Side-chain swaps in a minibinder against 3-isopropylmalate dehydratase

The target is the small subunit of 3-isopropylmalate dehydratase from Bacillota.

Target sequence: MKISGKVVVYNHDNISTDQIIPGPYGYIKDMKEMAEHCLEGADRTLRERFRTVGNIFVAGSNFGCGSSREYAVIVLKESGVQAIVLKSAARIWYRNSVNLGLPVIFCQTLPDSIKEGEEIEIDLAAGTIREFATGVIHQGEGPSDFVMSMYKEGGIKPLMRKRVLGELPER

Starting binder sequence: HDEDDEEPLNDEEKEEFIELMAQFIIDQFGGLIKDEEDIDMIYETAEEIKEEMSSEDQRRLFNVLKKLKKKR

This is the structural model for those sequences.
Amino acid sequence: MKISGKVVVYNHDNISTDQIIPGPYGYIKDMKEMAEHCLEGADRTLRERFRTVGNIFVAGSNFGCGSSREYAVIVLKESGVQAIVLKSAARIWYRNSVNLGLPVIFCQTLPDSIKEGEEIEIDLAAGTIREFATGVIHQGEGPSDFVMSMYKEGGIKPLMRKRVLGELPER
Amino acid sequence: HDEDDEEPLNDEEKEEFIELMAQFIIDQFGGLIKDEEDIDMIYETAEEIKEEMSSEDQRRLFNVLKKLKKKR
């Protein structure tokens, strides 16, 4: 599974779920409306940059720390983020990203060297990231077979429907 | 002519059905799913899938999954 695109870079650590989507906006019922406030607690320019610069988000360590909030993944998807490159993620945020089908790759080197608007290719199966401009290949950590299956199916529920209901005999 | 395939699951069978679906998924990944929270999500998702199924399909799939578990 390969994902390519231009990057939006915010190489900061400890971006909390409150920074991804501030608590008062959690009462907004329309996910597209809520996503207009995506990352507003970190940097108000980021949501527009996802529209004008690129669709791959690059950040630092411990992304998604703080309280568990499923909509902290949904707002990123609704903002047009197709994949995220991180140094590390908070456990619960990462599990929500997998279960909701937002691809994440871990890499210690790309966040420190990549510049905004540059194009990369993520190879999730190989666990690598290639910079188009330089040909540099970063070694990251790719997802397990279970996580890859969830990404391919768009989350845990589509995966389980396909695998479990596929056992029903046709009438 | 097996009419048993059309009887609704009773409450005990509904709980077993959730277990059978969840274990079927867990077994397919060969024990790679060891995180307790991922297992919880699999069980919760199995319950959601059950609630979306007709009573007839619940019985049919329950019987298939029980047969598959016996083979192991």
């Amino acid at each position: 599974m390969k994902i390519s695109g231009k990057v939006v870079v915010y190489n900061h650590d400890n971006i909390s779920t409150d920074q991804i989507i501030p608590g008062p906006y959690g009462y907004i019922k329309d996910m597209k409306e809520m996503a207009e406030h995506c990352l507003e607690g970190a940097d108000r320019t980021l949501r527009e940059r996802f529209r004008t610069v690129g669709n791959i988000f690059v950040a630092g360590s411990n992304f998604g720390c703080g309280s568990s909030r499923e909509y902290a993944v949904i707002v990123l998807k609704e903002s047009g983020v197709q994949a995220i490159v991180l140094k590390s993620a908070a456990r619960i945020w990462y599990r929500n990203s997998v279960n909701l089908g937002l691809p994440v790759i871990f890499c210690q080197t790309l966040p420190d060297s990549i510049k905004e608007g540059e194009e990369i290719e993520i190879d999730l199966a190989a666990g690598t990231i290639r910079e188009f401009a330089t040909g540099v290949i970063h070694q990251g950590e790719g997802p397990s077979d279970f996580v890859m299956s969830m990404y391919k199916e768009g989350g845990i529920k589509p995966l389980m429907r396909k695998r479990v209901l596929g056992e029903l005999p046709e009438r | 002519h097996d009419e048993d395939d059309e009887e609704p699951l009773n409450d005990e069978e509904k709980e077993e059905f959730i277990e059978l679906m969840a274990q079927f998924i867990i077994d397919q990944f060969g024990g790679l799913i060891k995180d307790e929270e991922d297992i919880d999500m699999i069980y919760e998702t199995a319950e959601e899938i059950k609630e979306e199924m007709s009573s007839e399909d619940q019985r049919r799939l329950f019987n298939v999954l029980k047969k598959l578990k016996k083979k192991r």

Every structure and binding outcome here is a computer prediction, and none has been measured.

The first mutant is p.Met21Leu + p.Ile33Leu + p.Glu52Asp. The binder's Met21 rests on the target's Val164, Ile33 rests on its Phe146, and Glu52 forms salt bridges with its Lys157 and Arg161. This mutant should bind less avidly than the starting design, which remains the incumbent, or best design so far. Leu21 keeps its contact, but Leu33 leaves Phe146 and the shorter Asp52 reaches only Arg161. Either loss could be responsible.

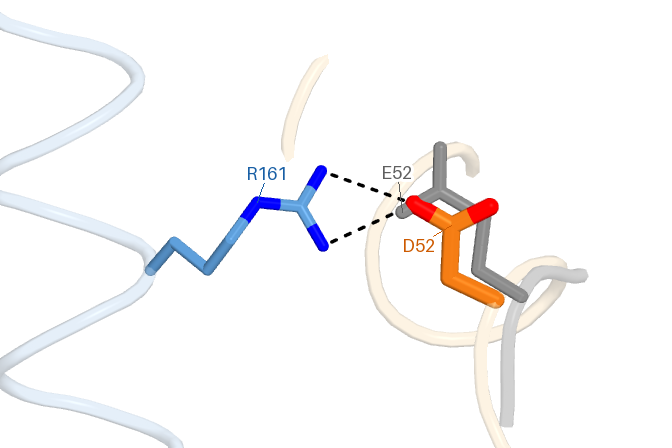
The p.Glu52Asp swap beside the target's Arg161, with the old binder overlaid on the new pose; in close-ups the old side chain is gray, the new one orange and the target's residues blue. Here and below, any dashes link polar atoms that lie close in one sampled model; the text goes by what most predictions agree on, which may be fewer bonds.

Next comes p.Ile42Phe, in the binder's second helix, where Ile42 lies against the target's Ile156 and Met160. With this swap, the binder appears in the model to bind more tightly, and it becomes the incumbent. Phe42 keeps both partners and adds the target's Phe146, so the larger ring probably fills the hydrophobic patch more completely.

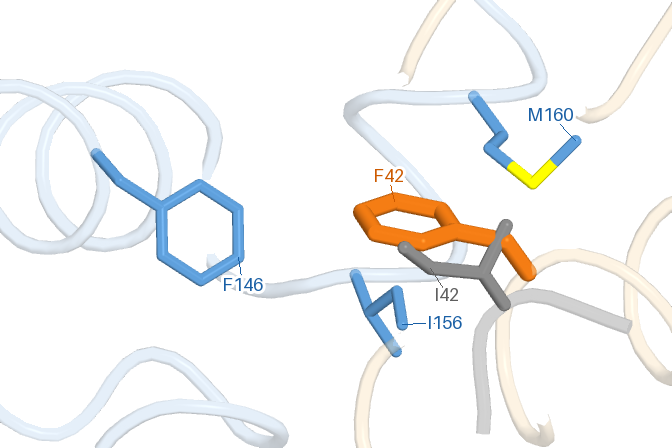
The p.Ile42Phe swap with the target's Phe146, Ile156 and Met160.

One helical turn along, p.Thr45Asp replaces a threonine that leans on the target's Lys157 and Met160. This swap lowers predicted affinity sharply, leaving no reliable bound structure, and is dropped. The nearby lysine might seem to invite an acid, but burying a carboxylate against methionine probably costs more than the charge pairing could repay.

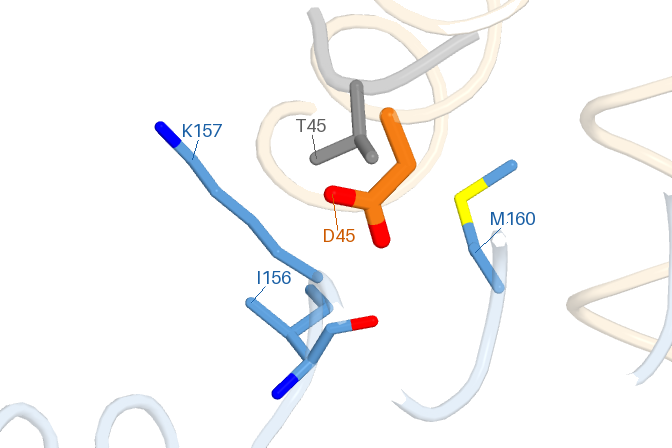
The p.Thr45Asp swap, overlaid on the incumbent's pose, with the target's Ile156, Lys157 and Met160.

In p.Phe24Ala + p.Ile25Leu + p.Val64Met, three hydrophobic residues change. Phe24 touches the target's Arg163, Val164 and Glu167; Ile25 its Met160, Arg163 and Val164; and Val64 its Glu167 and Pro169. The modelled interaction is greatly weakened, with no trustworthy pose, and the incumbent stays. Losing the large Phe24 ring is a plausible cause, though the three swaps cannot be separated.

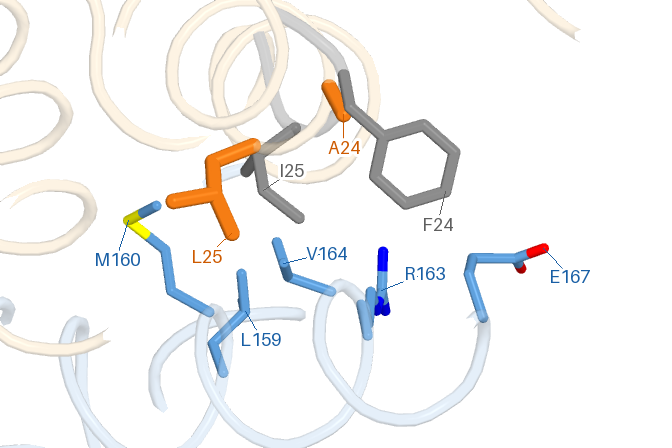
The p.Ile25Leu and p.Phe24Ala swaps, overlaid on the incumbent's pose, with the target's Leu159, Met160, Arg163, Val164 and Glu167.

The p.Arg60Ile swap lies in the binder's third helix. Arg60 touches the target's Leu168 and hydrogen-bonds to its Pro169 backbone, while sitting against the like charge of its Arg171. One would expect this mutant to bind far more weakly than the incumbent, and it is discarded. The model cannot place it with confidence. Isoleucine's side chain cannot make the hydrogen bond, which seems to matter more than relieving the repulsion.

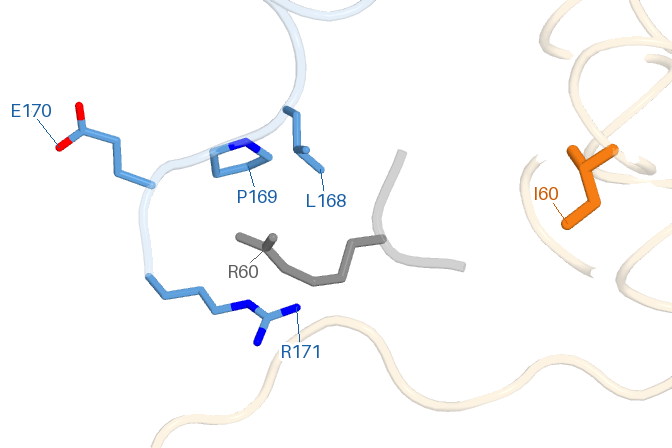
The p.Arg60Ile swap, overlaid on the incumbent's pose, with the target's Leu168, Pro169, Glu170 and Arg171.

Now consider p.Asp38Phe + p.Ala46Leu + p.Val64Ile. Asp38 hydrogen-bonds to the target's Asn99, Ala46 grazes its Met160, and Val64 meets its Glu167 and Pro169. This mutant should bind less avidly than the incumbent and is not kept. Phe38 spreads over the target's Arg95, Asn99 and Phe146, Leu46 presses on Met160, and Ile64 trades Glu167 for Leu168. However, the binder's Phe24 and Ile25 lose contacts, so added bulk may be unseating the first helix.

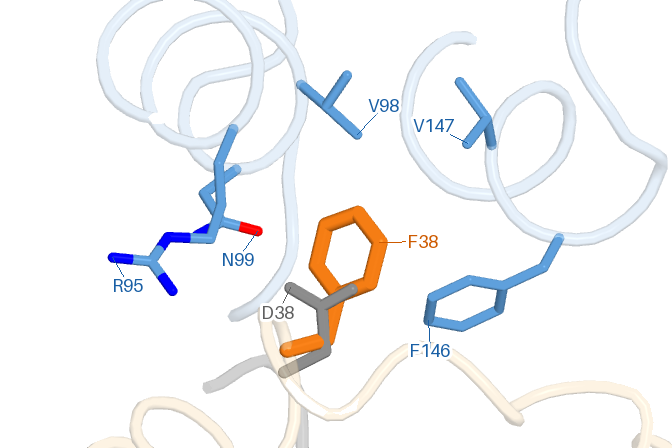
The p.Asp38Phe swap with the target's Arg95, Val98, Asn99, Phe146 and Val147.

The pair p.Gln28Asn + p.Glu52Asp shortens two side chains. Gln28 hydrogen-bonds to the target's Arg163, and Glu52 here pairs with its Arg161. With these swaps, the binder is predicted to bind less tightly, so the incumbent stands. Asp52 keeps that salt bridge, but Asn28 only brushes Arg163. Lost reach at position 28 is a likely contributor, although neighboring contacts also shift.

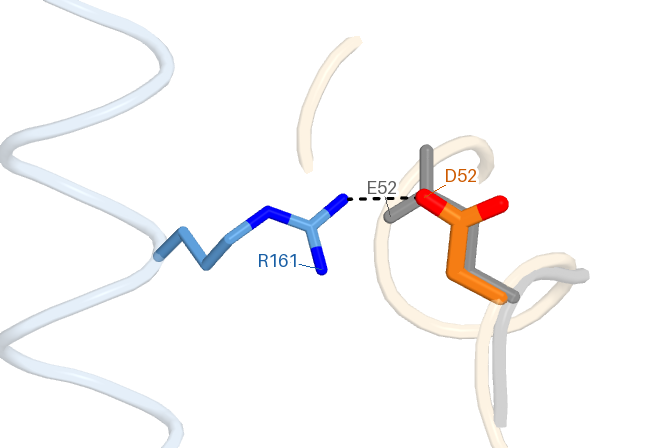
The p.Glu52Asp swap beside the target's Arg161, with the old binder overlaid on the new pose.

The next mutant is p.Met41Lys + p.Glu52Ala + p.Glu56Tyr. Met41 lies on the target's Asn99 and Ile156, while Glu52 and Glu56 pair with its Arg161 and Arg171, respectively. The combination cuts computed affinity drastically, yields no dependable complex and is set aside. Removing acids and adding a lysine probably suits this positively charged surface poorly, but no single swap can be blamed.

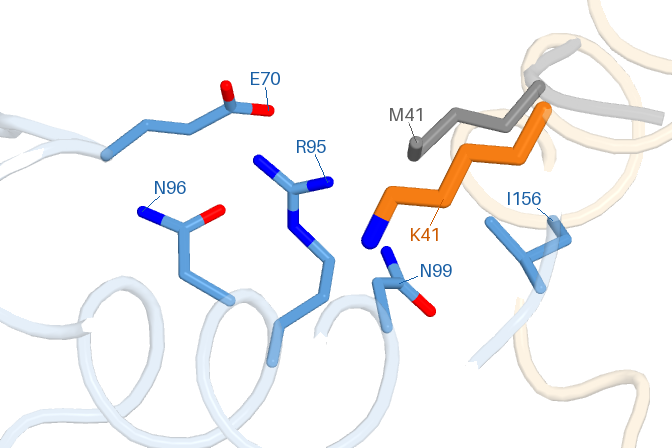
The p.Met41Lys swap, overlaid on the incumbent's pose, with the target's Glu70, Arg95, Asn96, Asn99 and Ile156.

In p.Met21Tyr + p.Leu32Gln + p.Asp38Tyr, the outgoing Met21 touches the target's Val164, Leu32 has no lasting partner, and Asp38 hydrogen-bonds to the target's Asn99. The predicted interaction is strengthened, making this the incumbent. Tyr21 keeps Val164, adds the target's Met160 and hydrogen-bonds to that residue's backbone. Gln32 skims the target's Asp145 and Phe146, and Tyr38 covers its Arg95, Val98, Asn99 and Phe146. Tyrosine's ring and hydroxyl plausibly suit these partly polar sites. Still, Phe38 made similar contacts in a mutant that fared worse, so a ring there guarantees nothing.

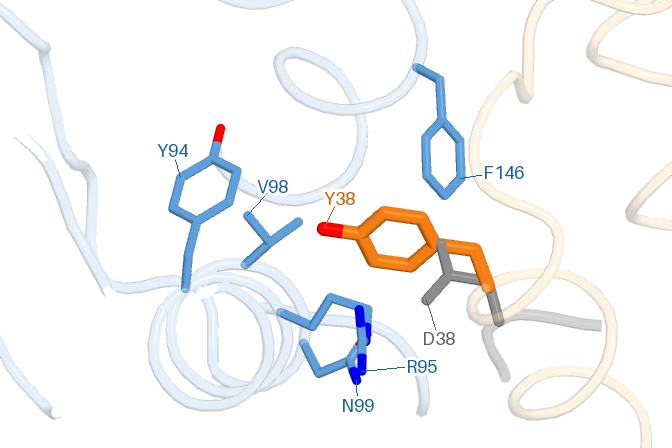
The p.Asp38Tyr swap with the target's Tyr94, Arg95, Val98, Asn99 and Phe146.

The pair p.Gln28Glu + p.Glu52Met alters Gln28, which lies along and hydrogen-bonds to the target's Arg163, and Glu52, now bridging its Lys157 and Arg161. One would expect this mutant to bind more weakly, and the incumbent is retained. Glu28 gains a salt bridge to Arg163, but Met52 hardly reaches Arg161. The new charge pair may not make up for those surrendered.

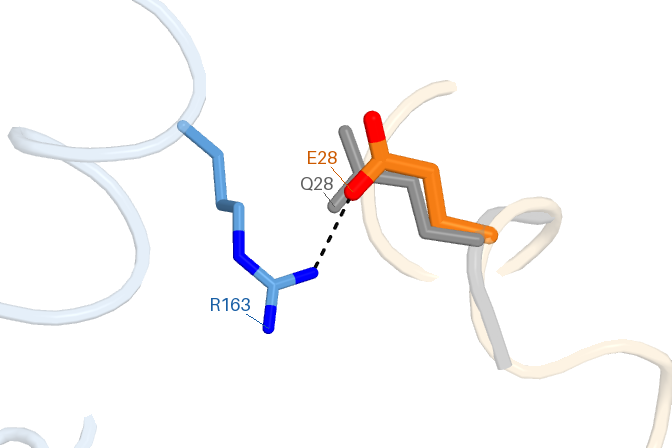
The p.Gln28Glu swap with the target's Arg163.

With p.Gln28Arg + p.Glu48Arg, arginines replace the glutamine bonded to the target's Arg163 and the glutamate paired with its Lys157. This mutant should bind less avidly than the incumbent and goes no further. Arg28 makes only glancing contact with the target's Arg163 and Glu167, while Arg48 turns to its Glu70. Both swaps put positive charge where a basic target residue was the partner, a likely penalty.

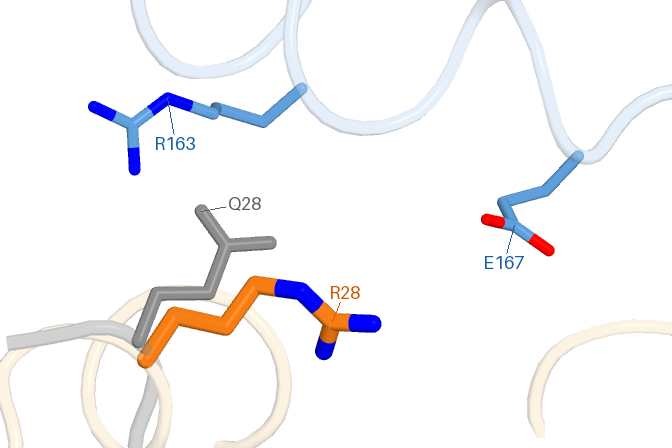
The p.Gln28Arg swap with the target's Arg163 and Glu167.

Next is p.Glu3Asp + p.Glu37Gly. Glu3, near the binder's N terminus, has no regular contact, and Glu37, in the second helix, rests against the target's Arg95. With these swaps, the binder appears in the model to bind more tightly, and both are carried forward. Asp3 stays clear of the target and Gly37 scarcely meets Arg95, so the contacts do not explain the gain.

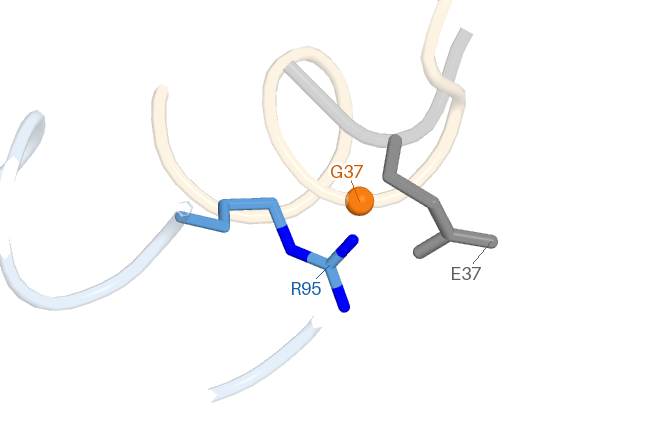
The p.Glu37Gly swap with the target's Arg95.

The single swap p.Leu68Lys replaces a third-helix leucine that lies against the target's Glu167. It leaves predicted affinity about unchanged, so the incumbent keeps its place. Lys68 preserves the contact and adds a salt bridge to Glu167. Such pairs can bring little net benefit, perhaps because water solvates the separate charges about as well.

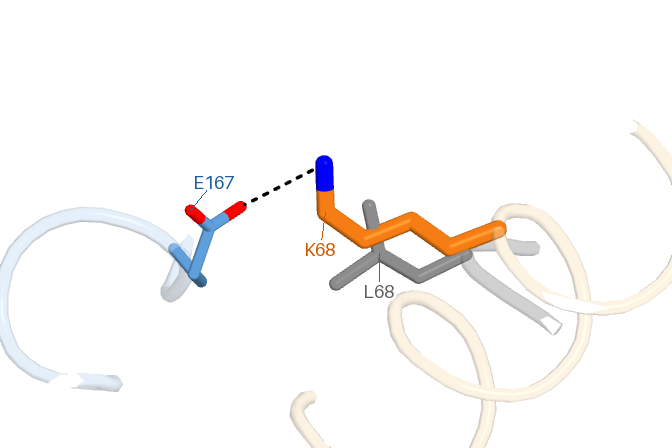
The p.Leu68Lys swap with the target's Glu167.

The mutant p.Ile25Tyr + p.Asp35Glu + p.Arg60Glu spans the interface. Ile25 touches the target's Met160 and Arg163, Asp35 pairs with its Arg91 and Arg95, and Arg60 hydrogen-bonds to its Pro169 backbone. The modelled interaction is weakened, and the swaps are dropped. Tyr25 gains a hydrogen bond to the Met160 backbone, but Glu35 loses the salt bridges and Glu60 only skims the target's Leu168 and Pro169. These losses probably outweigh the gain, and again position 60 has given up its hydrogen bond.

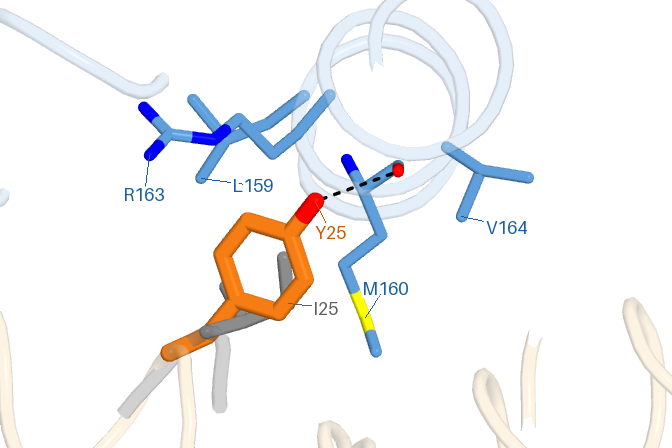
The p.Ile25Tyr swap with the target's Leu159, Met160, Arg163 and Val164.

In p.Ile33Val + p.Met41Ala + p.Leu68Lys, the outgoing residues touch the target's Phe146, Asn99 and Glu167, respectively. One would expect this mutant to bind more tightly, and it takes over as incumbent. Val33 keeps Phe146, Ala41 just brushes the target's Asn99 and Ile156, and Lys68 again pairs with Glu167. Since Lys68 alone made little difference, the gain probably involves one or both smaller side chains, which may let the binder settle more comfortably.

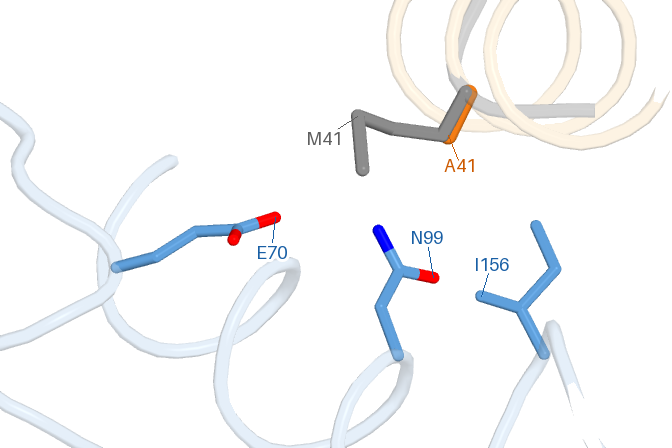
The p.Met41Ala swap with the target's Glu70, Asn99 and Ile156.

The pair p.Ile49Leu + p.Asp57Leu changes Ile49, nestled against the target's Lys157, Met160 and Arg161, and Asp57, which pairs with its Arg171. This mutant should bind far less avidly than the incumbent and is rejected. No credible bound arrangement emerges. The lost salt bridge, leucine's different shape at position 49, or both could be the cause.

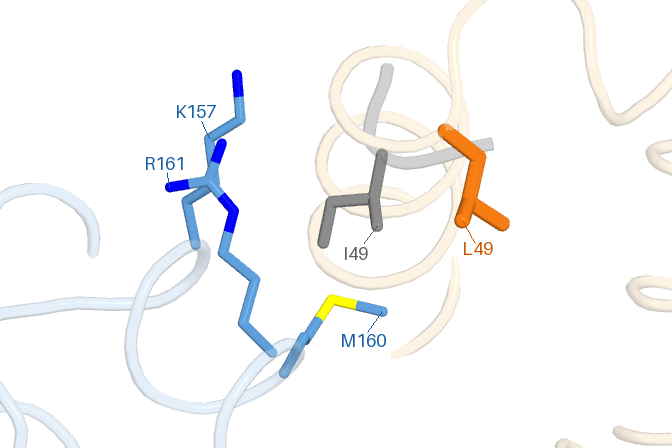
The p.Ile49Leu swap, overlaid on the incumbent's pose, with the target's Lys157, Met160 and Arg161.

The best design overall is therefore p.Glu3Asp + p.Met21Tyr + p.Leu32Gln + p.Ile33Val + p.Glu37Gly + p.Asp38Tyr + p.Met41Ala + p.Ile42Phe + p.Leu68Lys. It has a confidently modelled interface and is predicted to bind far better than the starting design.

Final binder sequence: HDDDDEEPLNDEEKEEFIELYAQFIIDQFGGQVKDEGYIDAFYETAEEIKEEMSSEDQRRLFNVLKKKKKKR

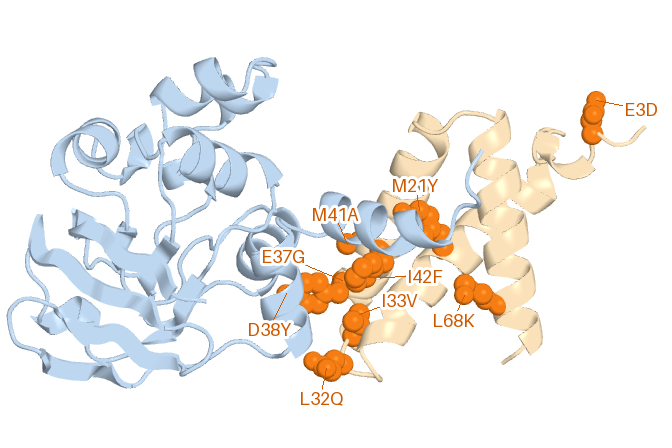
The whole final complex, with the target pale blue, the binder pale orange and side chains that differ from the start as orange spheres.

The predictions favor a binder that covers the target's Phe146, Ile156, Met160 and Val164 with well-fitted, uncharged side chains. The binder's Phe42 is the one improvement shown in isolation, and Phe24, Ile25, Phe29, Thr45, Ile49 and Leu61 share this core. Tyrosines at 21 and 38 and small residues at 33 and 41 are also favored, though only as parts of combinations.

Around the core, the predictions favor acids facing the target's basic residues: the binder's Asp35 at Arg91 and Arg95, Glu48 at Lys157, Glu52 at Lys157 and Arg161, and Asp57 at Arg171. They also favor hydrogen bonds from the binder's Gln28 to the target's Arg163 and from its Arg60 to the target's Pro169 backbone. They disfavor aspartate at 45 and isoleucine at 60 and, on evidence from combined swaps, removing the Phe24 ring, replacing those interface acids or bringing positive charge toward the target's basic patches.